The target was the Halobacterial output domain-containing protein, from Halobacteria.

Target sequence: MGTRVHLDDWDAVREQLRRFGESGDVTADGERIRVEFGSAHVDVSRTGRVSTGMPLHDFEQDEPVDLVVDHESGSLTVEGDDVSYTFRRPGG

Starting minibinder sequence: SPGDSLAELVARLERLIERSYRLAAEGMSPEFKEEARRLYRELFEQIKAKVRARNPRIAAELERLYVGGNPIGVLELAKRFVANQ

All structures and shifts in binding described here were computed, and none was checked by experiment.

## Mutant 1

The changes p.Ala24Lys and p.Ile72Leu were made in the starting binder, the first reference. Ala24, in helix 1, had formed a backbone hydrogen bond with target Ser39 and touched target Pro55 and Pro90; Ile72, in helix 4, had rested against target Arg88.

The mutant came out behind in the prediction and could not be placed reliably on the target. Lysine may have been too long for this site, though neither change was tested alone.

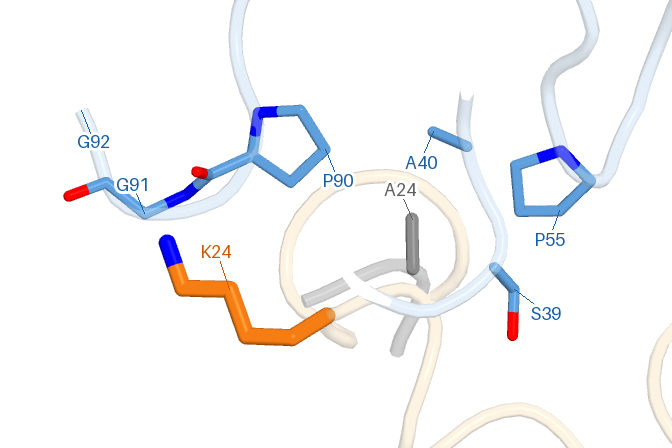
The p.Ala24Lys change, overlaid on the reference pose near target Ser39, Pro55 and Pro90, with the old side chain gray, the new orange and target residues blue. These views use one predicted model apiece and draw its polar contacts as dashes; the text goes by what most predictions agree on, which may be fewer bonds.

## Mutant 2

Next, p.Ala24Glu replaced the same alanine beside target Ser39, while p.Pro71Val removed a helix 4 proline lying against target His57.

The pair was predicted to weaken binding, and no dependable bound arrangement emerged. Crowding a charge against the target's prolines or losing the rigid binder proline could have been responsible.

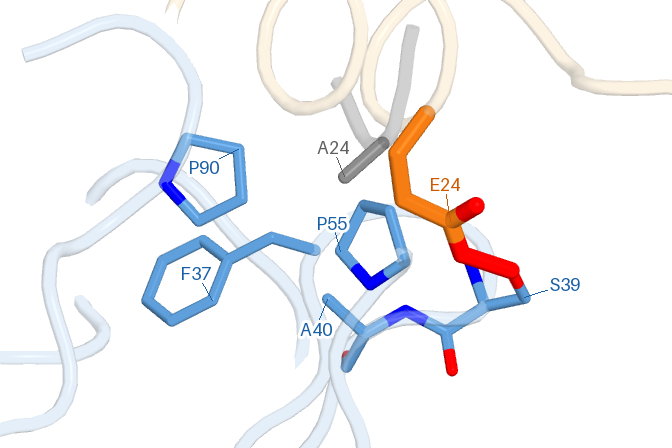
The p.Ala24Glu change near target Phe37, Ser39, Pro55 and Pro90.

## Mutant 3

In helix 1, p.Ala25Leu enlarged a residue that had touched target Pro90.

The modelled interface improved, and this mutant became the reference. Leu25 kept that contact and reached target Phe37, while binder Tyr21 also met target Pro90. The larger nonpolar side chain probably covered a hydrophobic patch that alanine had left exposed.

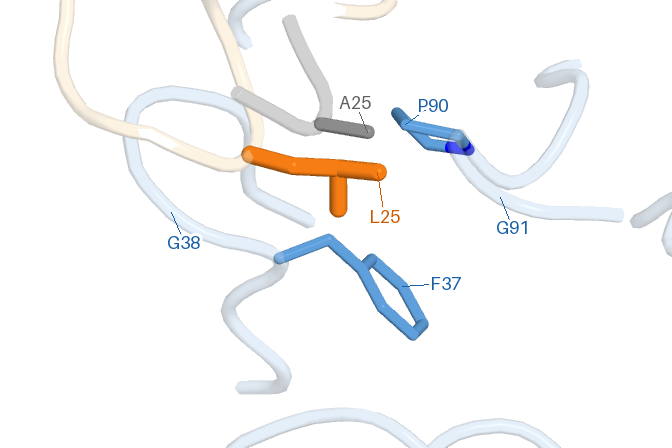
The p.Ala25Leu change beside target Phe37 and Pro90.

## Mutant 4

The change p.Ile17Ala shortened a helix 1 residue that had only grazed target Leu56.

Predicted binding was essentially unchanged, and the reference stayed. Ala17 still grazed that leucine. Binder Leu16 gained contact with target Leu56 as binder Pro71 lost it, and binder Tyr21 traded target Met54 for Arg89, so gains and losses may have cancelled.

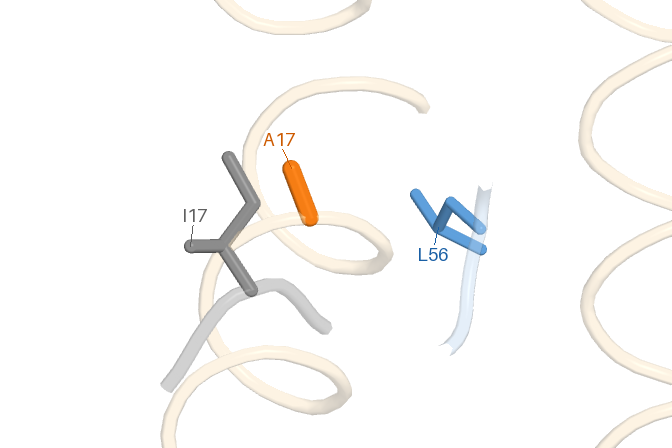
The p.Ile17Ala change near target Leu56.

## Mutant 5

This mutant combined p.Ala24Asn and p.Leu25Tyr. Binder Ala24 had bonded to target Ser39 and touched Pro55, and binder Leu25 had covered target Phe37 and Pro90.

It was inferior by the score. Asn24 merely brushed target Gly38 and Ser39, Tyr25 brushed only target Gly38, and the bonds from binder positions 24 and 28 to target Ser39 disappeared. The bulkier, more polar pair apparently could not sit as closely.

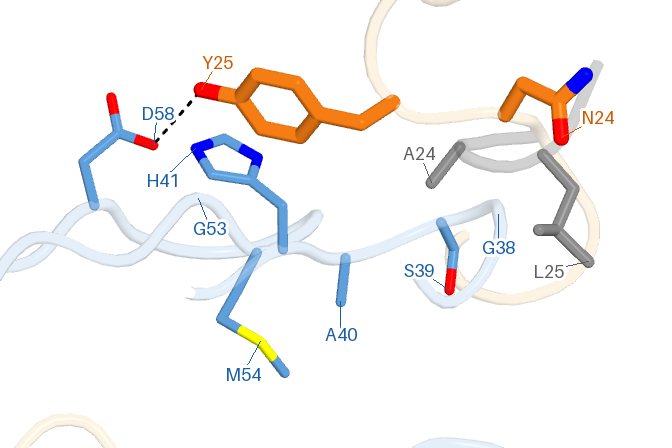
The p.Ala24Asn and p.Leu25Tyr changes near target Gly38 and Ser39, with the old binder overlaid on the new pose.

## Mutant 6

Three changes came together: p.Leu23Glu, p.Met28Ala and p.Lys33Val. Leu23, in helix 1, had made no lasting target contact. Loop residue Met28 had touched target Pro55 and bonded through its backbone to target Ser39, and Lys33, in helix 2, had skimmed target Met54, Pro55 and Asp58.

The combination was predicted to strengthen binding and was carried forward. Glu23 grazed target Ser39, Ala28 preserved the backbone bond, Val33 settled against target Pro55, and binder Leu16 met target Leu56. Compact, nonpolar valine plausibly suited the proline ring, but its contribution was not isolated.

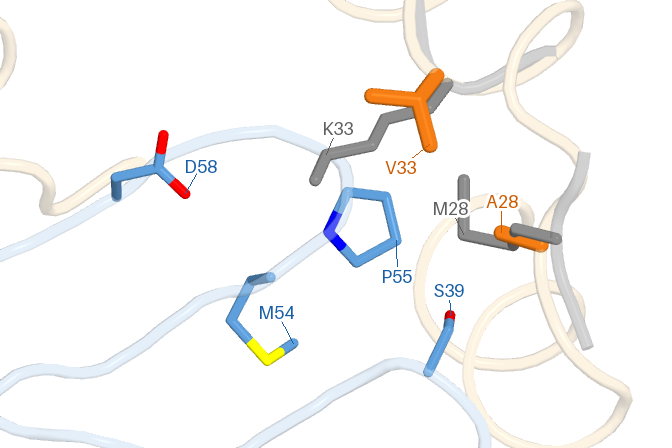
The p.Met28Ala and p.Lys33Val changes with target Ser39, Met54, Pro55 and Asp58.

## Mutant 7

In helix 2, p.Phe32Gln and p.Tyr40Arg replaced aromatic residues that had lain against target Pro55 and Leu56, respectively.

The modelled interface deteriorated sharply, leaving the binder's placement uncertain. Flexible polar side chains were probably poor substitutes for rings covering this nonpolar target loop, although either change might have dominated.

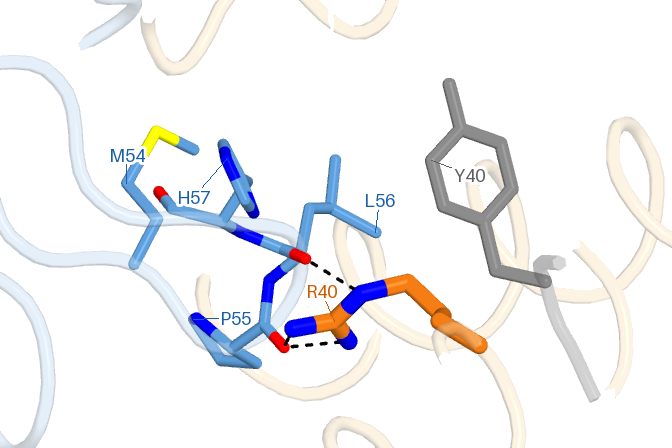
The p.Tyr40Arg change near target Pro55, Leu56 and His57.

## Mutant 8

The change p.Val74Leu altered a helix 4 residue with no persistent target contact.

The mutant finished level with the reference in the prediction and was not kept. Leu74 also stayed off the target, consistent with a conservative exchange outside the interface.

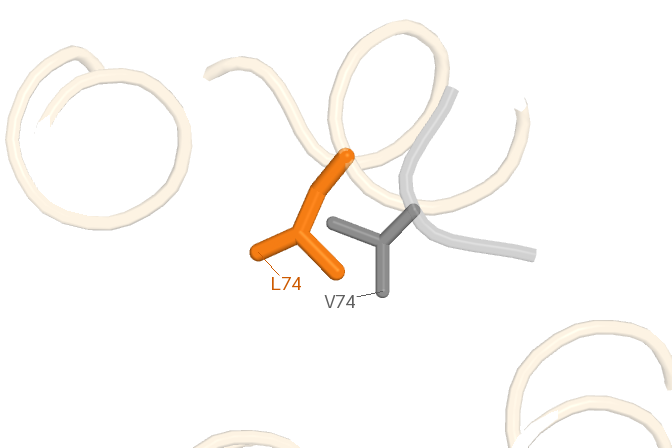
The p.Val74Leu change, with no target residue close enough to show.

## Mutant 9

With p.Ala24Val, a branched side chain replaced the binder alanine that bonded to target Ser39 and touched target Pro55.

The score barely distinguished the two, so alanine remained. Val24 kept those interactions and added packing against target Ser39, Ala40 and Pro90, but binder Ser20 lost target Leu56. Modest nonpolar growth seemed tolerable here, without net benefit.

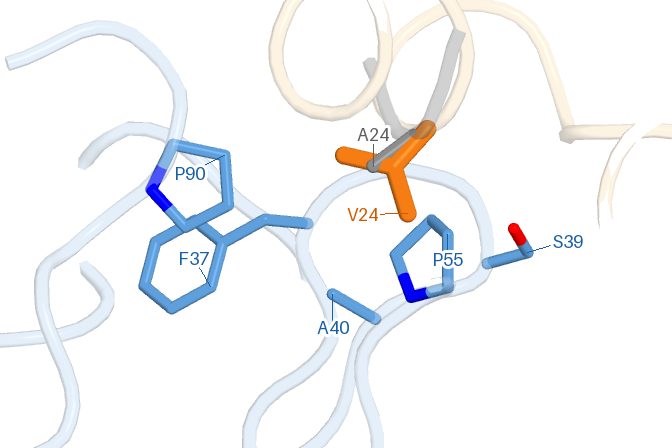
The p.Ala24Val change among target Ser39, Ala40, Pro55 and Pro90.

## Mutant 10

In helix 1, p.Tyr21Asp removed a ring that had contacted target Met54, Arg88, Arg89 and Pro90.

This mutant came out ahead in the prediction and became the reference. Asp21 formed a salt bridge with target Arg88. Pairing with that positive charge was apparently worth more than the tyrosine's broader packing.

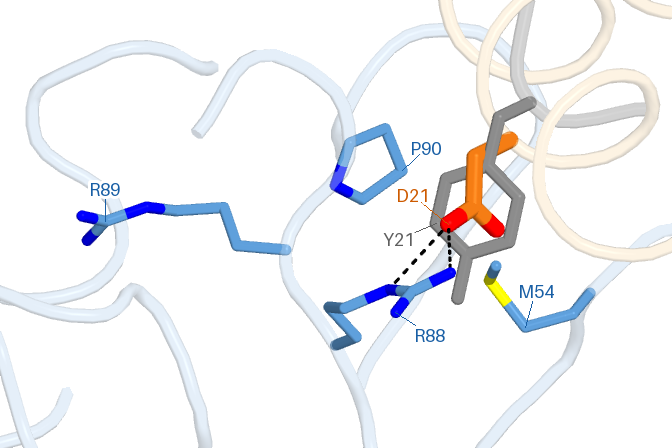
The p.Tyr21Asp change with target Met54, Arg88, Arg89 and Pro90.

## Mutant 11

The changes p.Arg19Ala, in helix 1, and p.Asn55Asp, in a loop, affected binder residues without stable target contacts.

Predicted binding hardly moved, and neither was retained. The new residues did not engage the target either, so the shift in charge was probably too remote to matter.

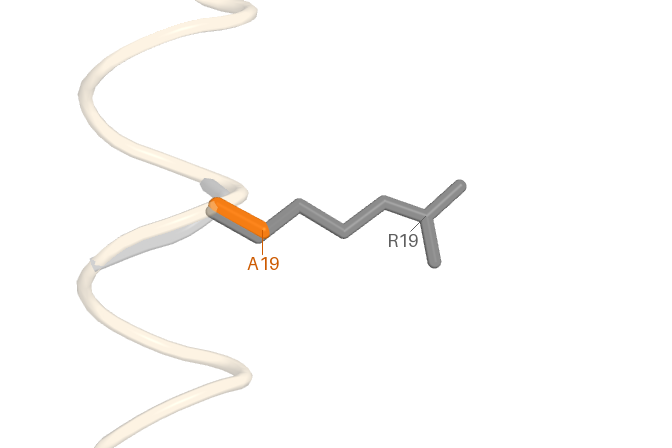
The p.Arg19Ala change, with no target residue within drawing range.

## Mutant 12

Here p.Ile17Ala and p.Val74Leu were tried together. In the current reference, binder Ile17 had pressed against target Leu56, while binder Val74 had stayed outside the interface.

The pair was superior by the score and entered the reference. Ala17 only lightly touched target Leu56 and Arg88, and Leu74 made no lasting target contact, so the contacts did not explain the gain. Each change had been neutral alone in an earlier reference; their combination or the newer background may have mattered.

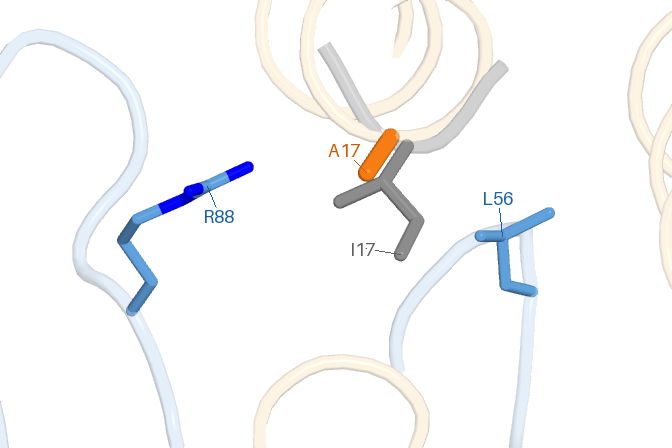
The p.Ile17Ala change near target Leu56 and Arg88.

## Mutant 13

This mutant carried p.Asp21Tyr, p.Leu25Gly and p.Asn70Asp. Asp21 had paired with target Arg88, and Leu25 had covered target Phe37 and Pro90. Asn70, in a binder loop, had touched target Tyr85 and hydrogen-bonded to the target backbone at Ser84 and Thr86.

The changes were predicted to weaken binding greatly. Tyr21 lay against target Met54, Arg88 and Pro90 without a salt bridge, Gly25 scarcely reached the target, and Asp70 lost the bond to target Ser84. Binder Arg37 also lost its bond to target His57. Each change removed an interaction, so all three may have contributed.

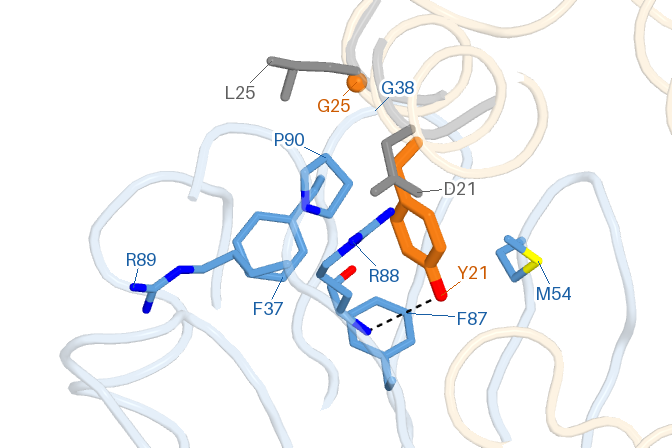
The p.Asp21Tyr and p.Leu25Gly changes with target Phe37, Met54, Arg88 and Pro90.

## Mutant 14

The change p.Ala28Leu enlarged the binder loop residue whose backbone bonded to target Ser39.

The modelled interface deteriorated. Leu28 touched target Ser39 and Pro55, but its own backbone bond and one from binder Ala24 to that serine were lost, and binder Phe32 and Val33 left target Pro55. Leucine seemingly made its contacts by displacing its neighbours.

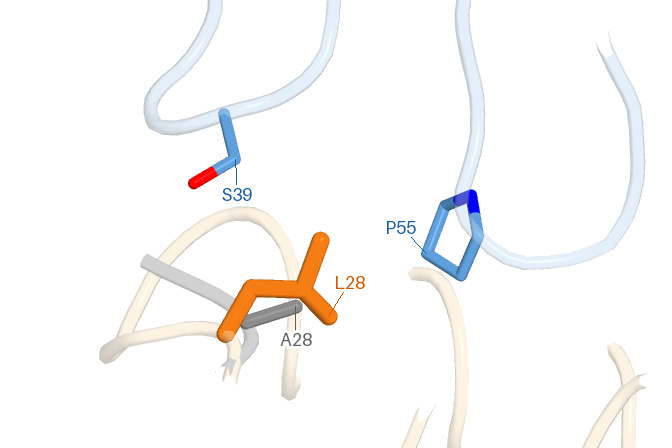
The p.Ala28Leu change beside target Ser39 and Pro55.

## Mutant 15

The changes were p.Ala17Thr, p.Asp21Tyr and p.Ala60Phe. Ala17 had skimmed target Leu56 and Arg88, Asp21 had bridged to that arginine, and Ala60, in helix 3, had no regular target partner.

The mutant fell far behind in the prediction. Thr17 remained peripheral, Phe60 stayed off the target, Tyr21 again exchanged the salt bridge for packing, and binder Ile72 lost target Thr86. Losing the charge pair was a likely cause, given mutant 10, though the other changes could have added to the cost.

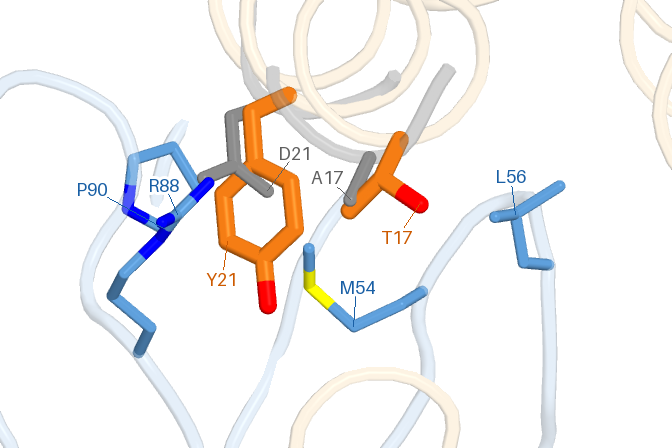
The p.Asp21Tyr and p.Ala17Thr changes with target Met54, Leu56, Arg88 and Pro90.

## Mutant 16

In helix 1, p.Ser20Leu replaced a small residue nestled against target Pro55 and Leu56.

The result was markedly inferior by the score, with no trustworthy model of the complex. There was probably too little room for leucine between the helix and the target loop.

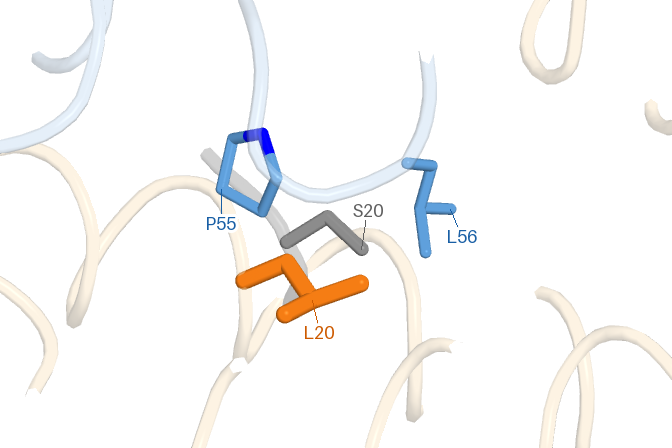
The p.Ser20Leu change beside target Pro55 and Leu56.

## Mutant 17

The change p.Ala17Glu put an acid where binder alanine had lightly touched target Leu56 and Arg88.

It was predicted to weaken binding substantially. Glu17 lay against target Leu56 without forming a salt bridge, and binder Pro71 lost contact with that leucine. Because isoleucine had been tolerated here, an unpaired charge on a nonpolar surface was a likelier cause than size alone.

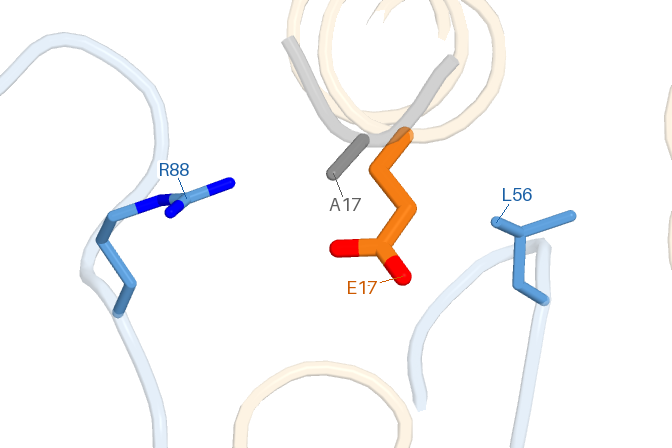
The p.Ala17Glu change near target Leu56 and Arg88.

## The best design and its lessons

Mutant 12 was the best overall, far ahead of the start in the prediction and with a confidently modelled interface. It carried p.Ile17Ala, p.Tyr21Asp, p.Leu23Glu, p.Ala25Leu, p.Met28Ala, p.Lys33Val and p.Val74Leu.

Final sequence: SPGDSLAELVARLERLAERSDREALEGASPEFVEEARRLYRELFEQIKAKVRARNPRIAAELERLYVGGNPIGLLELAKRFVANQ

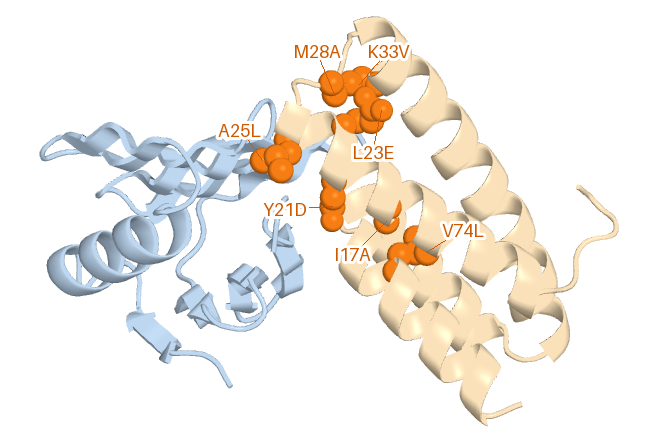
The final complex, with the target pale blue, the binder pale orange and side chains differing from the start as orange spheres.

The predictions favored a largely nonpolar cradle for target Pro55 and Leu56, built from binder Leu16, Phe32, Val33, Tyr40 and Pro71, with small residues at binder positions 20 and 24. They also favored an acid at binder position 21 facing target Arg88, leucine at 25 over target Phe37 and Pro90, and compact residues at 24 and 28 whose backbones could reach target Ser39.

Binder Arg37, never varied, bonded to the target backbone at Met54, Pro55 and His57 and paired with target Asp58. Binder Asn70 and Ile72 held the target strand from Ser84 to Arg88 through hydrogen bonds and packing.

The predictions argued against leucine at binder positions 20 or 28, glutamate at 17, and giving up the salt bridge at 21. Less directly, since these changes came in combinations, they disfavored larger polar residues at 24, glycine or tyrosine at 25, and polar replacements for the aromatic rings at 32 and 40.